User: The target is a bacterial SUF system NifU family Fe-S cluster assembly protein.

Target sequence: MTAGKPAGIPEPQLDDLYQEIIFDHYRSPRNKGPMPDAMVSCQQDNPFCGDEITVELKVADGVVSDLMFDGRGCSISQASASMMTEELQGKPVDEALEFAAHFRGLMQGKDDDGEWDELGDLEALKGVTKFAVRVKCATLAWSTFAEAAGQASHDG

Starting minibinder, 63 residues: GEVDVGNYTIKWFVEDRTAYVYVYDKRDPHRPIEVYTFKTKRNLKKLILVLKALRRRARRKDQ

What is the site like?

Reply: It centers on the target's helical L14, L17, Y18 and I21, bordered by acidic E20, D24, D117, E118, D121 and E123. The binder's helix lies here, while its fourth strand reaches the target's N-terminal loop. None of these binders has been made or tested, so all structures and binding effects are predictions. Each mutant is compared with the incumbent, the best design so far.

User: What does the binder edit K39->N do?

Reply: It is predicted to be tolerated, with no gain. Neither side chain at this strand 4 position steadily contacts the target. Although the pose shifts, the starting design remains the incumbent.

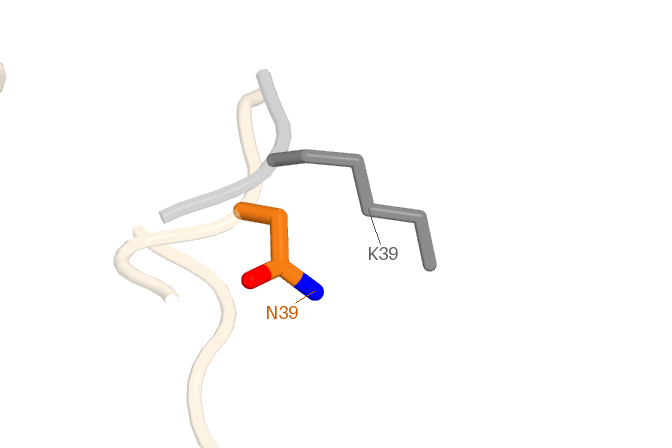
K39->N, with the old side chain gray and the new orange; target residues, blue in close-ups, are too distant to appear. Here and below, any dashes link polar atoms that lie close in one sampled model; the text follows the consensus of the predictions, so the two can differ.

User: And R56->L, in the helix?

Reply: This mutant is predicted to bind far more tightly. Arginine forms a salt bridge with target D24 but sits near the like charge of target R30. Leucine rests against target E20, I21 and D24, and binder V35 and K52 gain contacts too. Added nonpolar packing and relief from repulsion probably outweigh the lost bridge. The edit is kept.

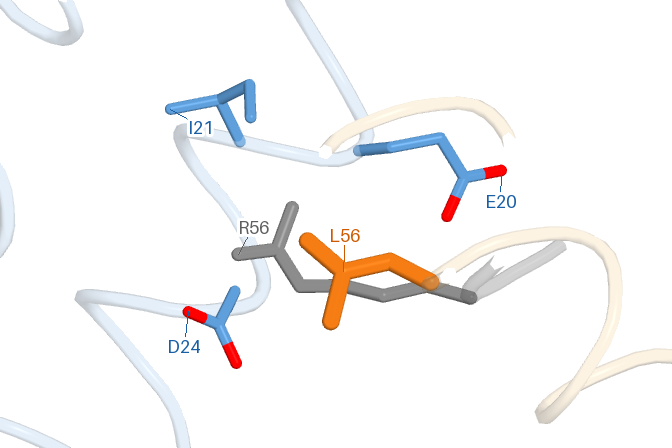
R56->L beside target E20, I21 and D24.

User: What about E15->R, in strand 2?

Reply: The score is about level, so E15 stays. Either residue only grazes target A3, which may be why reversing the charge matters little.

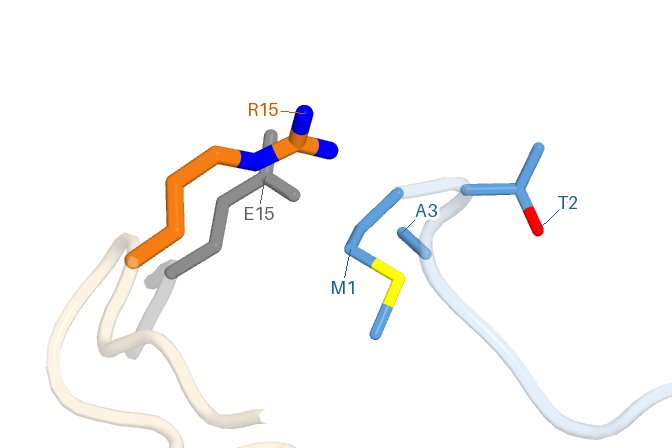
E15->R with target M1, T2 and A3.

User: How does K46->W fare in the helix?

Reply: It is predicted to be severely damaging and is dropped. Lysine lies against target D117 and E123, forming salt bridges with both. Tryptophan cannot supply that charge pairing, a plausible cause, but the mutant's placement is too uncertain to describe new contacts.

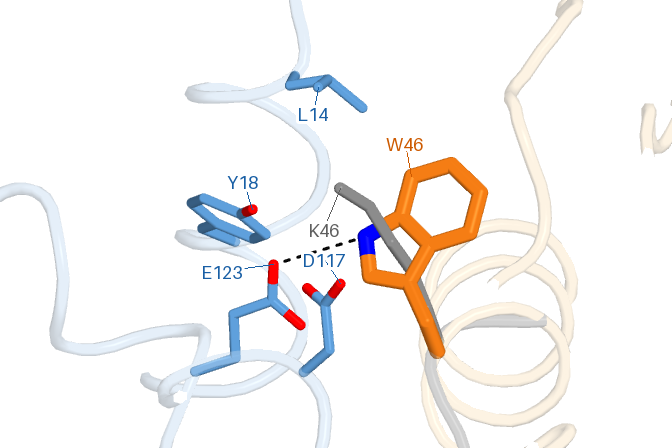
K46->W with target L14, Y18, D117 and E123.

User: And the loop edit D16->L?

Reply: Predicted binding is essentially unchanged. Neither the acid nor the leucine holds a target contact, and the incumbent stands.

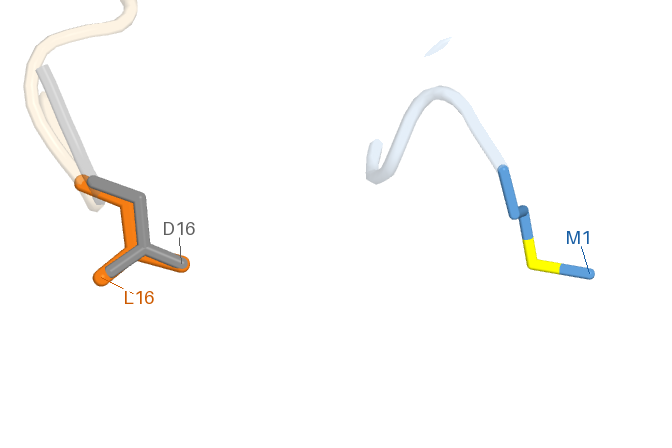
D16->L with target M1.

User: What about N43->S, in the loop before the helix?

Reply: It is expected to help, and is carried forward. Asparagine only brushes target D117 and E118, whereas serine hydrogen-bonds to E118, and binder R42 settles against that same glutamate. The shorter side chain may position its donor better.

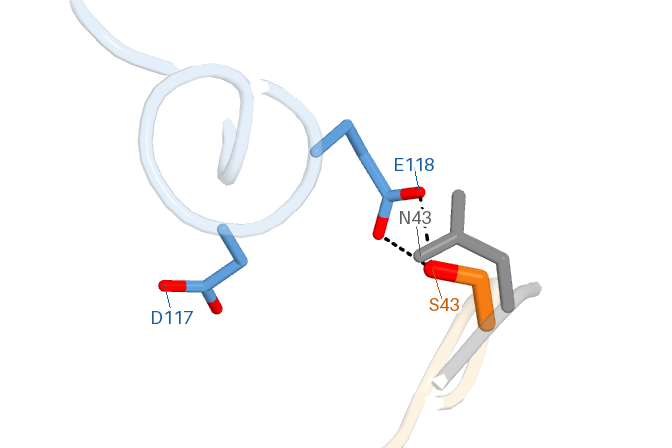
N43->S beside target D117 and E118.

User: What if Y20->F and V50->L come together?

Reply: The pair is inferior by the score and is discarded. Position 20, in strand 3, has no lasting contact either way. In the helix, valine skims target L14 and L17, while leucine presses against L17. That added contact does not explain the decline, and neither edit can be blamed alone.

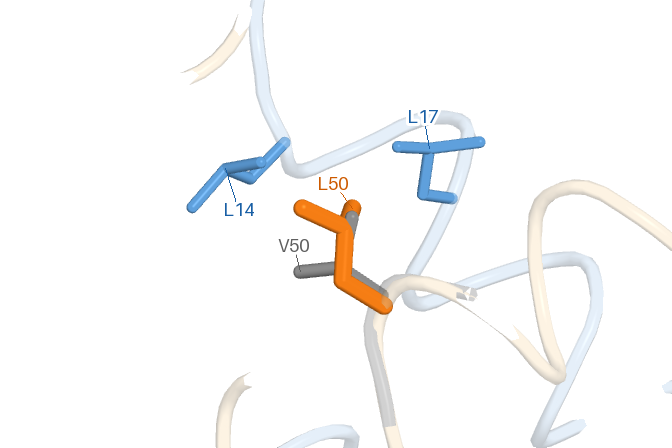
V50->L with target L14 and L17.

User: And E15->R with K39->P?

Reply: Together they are predicted to be neutral, and neither is kept. R15 comes just within reach of target A3, and position 39 stays off the interface. Binder Y22 and T37 gain contacts with target G4 and K5 respectively, without evident benefit.

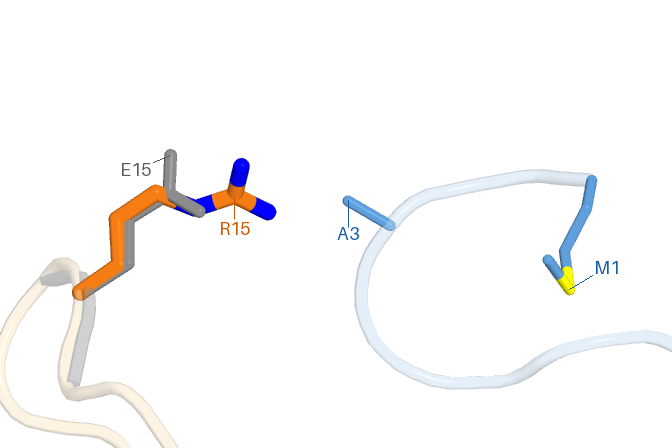
E15->R with target M1 and A3.

User: How about R31->D plus R60->M?

Reply: This mutant is predicted to bind more weakly, so both arginines stay. Loop residue R31 hydrogen-bonds to the backbone of target A7, while aspartate makes no stable contact. Helix residue R60 forms a salt bridge with target E20, while methionine merely brushes target E20 and R27. Binder P32 and V35 also lose contacts. Either edit, or both, could be responsible.

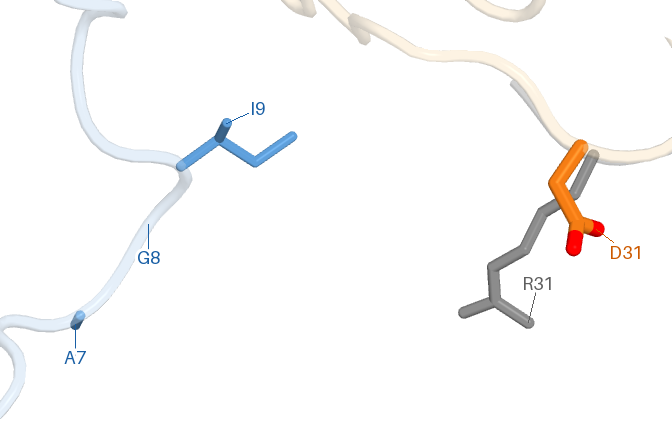
R31->D with target A7, G8 and I9.

User: What do K61->L and D62->S do at the helix's end?

Reply: The mutant is superior by the score and becomes the incumbent. Neither position engages the target before or after, and binder V35 loses a backbone hydrogen bond to target P10. The contacts leave the gain unexplained, and the credit cannot be divided.

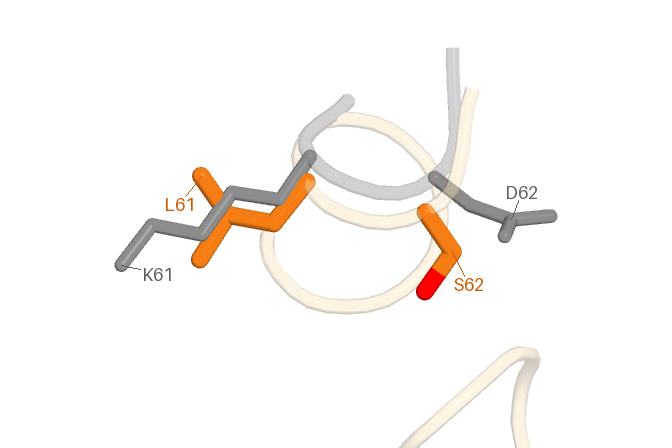
K61->L and D62->S, with no target residue near enough to draw.

User: And R57->K, also in the helix?

Reply: It is expected neither to help nor to hurt. Arginine lies against target L17 and E20, and lysine retains only E20, suggesting that this L17 contact is dispensable. R57 stays.

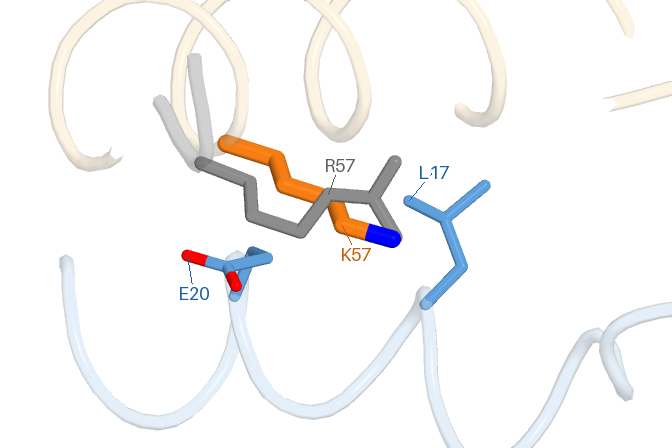
R57->K beside target L17 and E20.

User: What about E34->Q, in strand 4?

Reply: It roughly ties with the incumbent, which stands. Glutamate grazes target I9 and P12, while neutral glutamine rests on P12. Binder R57 gains salt bridges and binder R42 loses one, with no net predicted advantage.

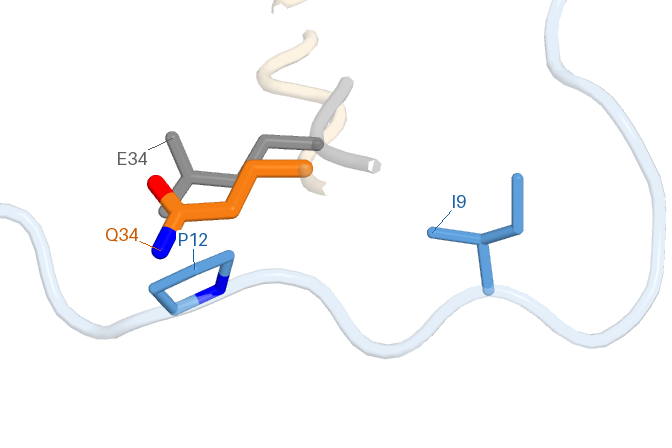
E34->Q with target I9 and P12.

User: How does the helix take L54->Y?

Reply: The edit is expected to hurt greatly and is rejected. Both residues contact target L17, but with tyrosine, binder L49 loses its packing with target G120, and binder R57 with target L17. The larger, more polar ring may disturb how the helix sits.

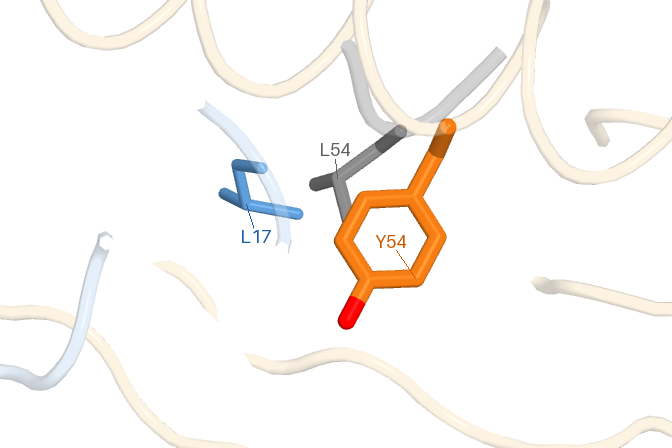
L54->Y beside target L17.

User: And L56->A?

Reply: Much weaker binding is predicted, so L56 stays. Leucine spans target E20, I21 and D24, whereas alanine scarcely reaches E20, and binder L49, K52 and R57 lose some packing. Alanine also avoids arginine's charge repulsion, so leucine's advantage probably depends on filling this space.

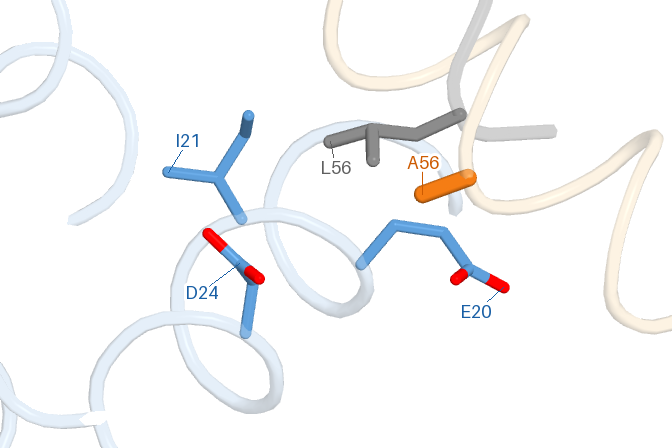
L56->A with target E20, I21 and D24.

User: What happens with L49->S, earlier in the helix?

Reply: By the score it is far inferior, and it is dropped. Leucine nestles among target Y18, I21, G120, D121 and E123. Serine keeps only G120 and D121, hydrogen-bonding to the latter's backbone and side chain. Those bonds apparently cannot replace nonpolar packing against target Y18 and I21.

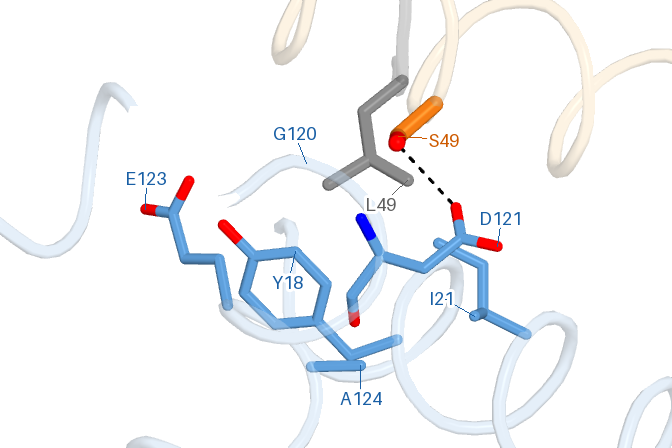
L49->S with target Y18, I21, G120, D121, E123 and A124.

User: What about E34->W?

Reply: It is predicted to be tolerated but no better, so E34 remains. Like glutamine, tryptophan turns a glancing contact with target P12 into packing, though binder V35 loses its contact with target P6. This position seems to accept very different sizes.

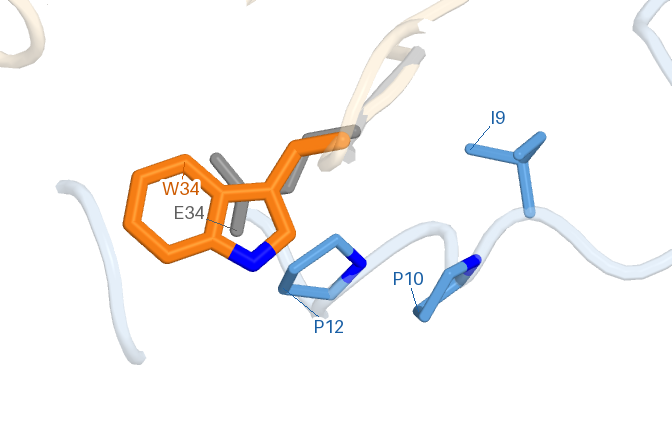
E34->W with target I9, P10 and P12.

User: And E15->R together with I48->K?

Reply: Little change in binding is expected, and neither edit is kept. Neither strand position 15 nor helix position 48 steadily touches the target, before or after. Extra positive charge seems to offer little without an acidic partner in reach.

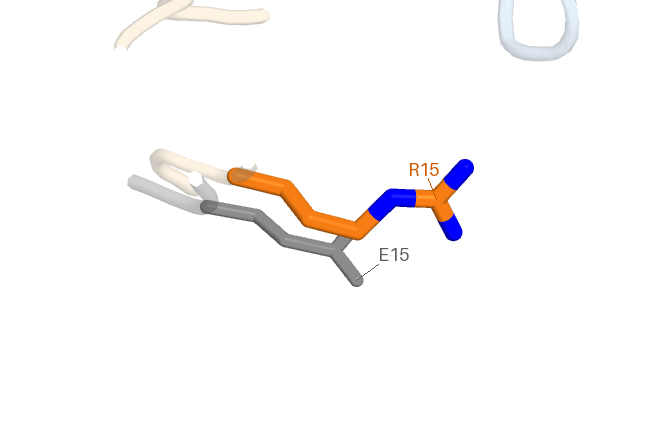
E15->R, with no target residue close enough to show.

User: What does Y20->Q do?

Reply: It scores about the same, leaving the incumbent in place. Tyrosine's faint contact with target A3 disappears with glutamine, so the ring appears to contribute little to the interface.

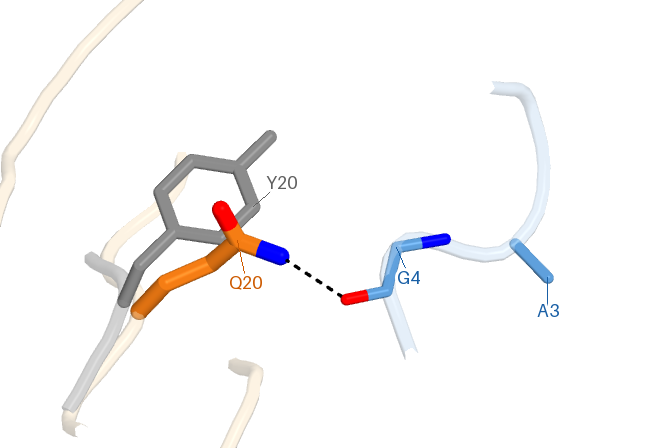
Y20->Q with target A3 and G4.

User: Which design is best overall?

Reply: The one carrying R56->L, N43->S, K61->L and D62->S. It is far superior to the start by the score, and its interface is confidently predicted.

Its sequence: GEVDVGNYTIKWFVEDRTAYVYVYDKRDPHRPIEVYTFKTKRSLKKLILVLKALRLRARRLSQ

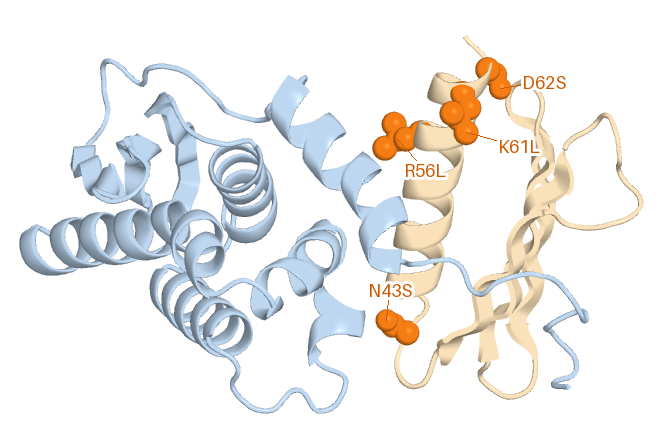
The final complex, target pale blue and binder pale orange, with side chains that differ from the start as orange spheres.

User: What does this target want from a binder?

Reply: The predictions favor a helix with leucines at 49, 54 and 56, which together with A53 cover target L17, Y18 and I21. Alongside, binder V35 and Y36 extend the packing onto the target's N-terminal loop, though no mutant probes them.

At the acidic rim, they favor well-placed polar groups: positive K46 between target D117 and E123, and a small hydrogen-bond donor at 43 for target E118. They also favor retaining R31 and R60, and adopting L61 and S62, each judged only as a pair. The edits tried at binder positions 15, 16, 34, 39, 48 and 57 make little difference.

The changes to avoid, by these predictions, are serine at 49, alanine or arginine at 56, bulky aromatics at 46 or 54, and the combination of F20 with L50.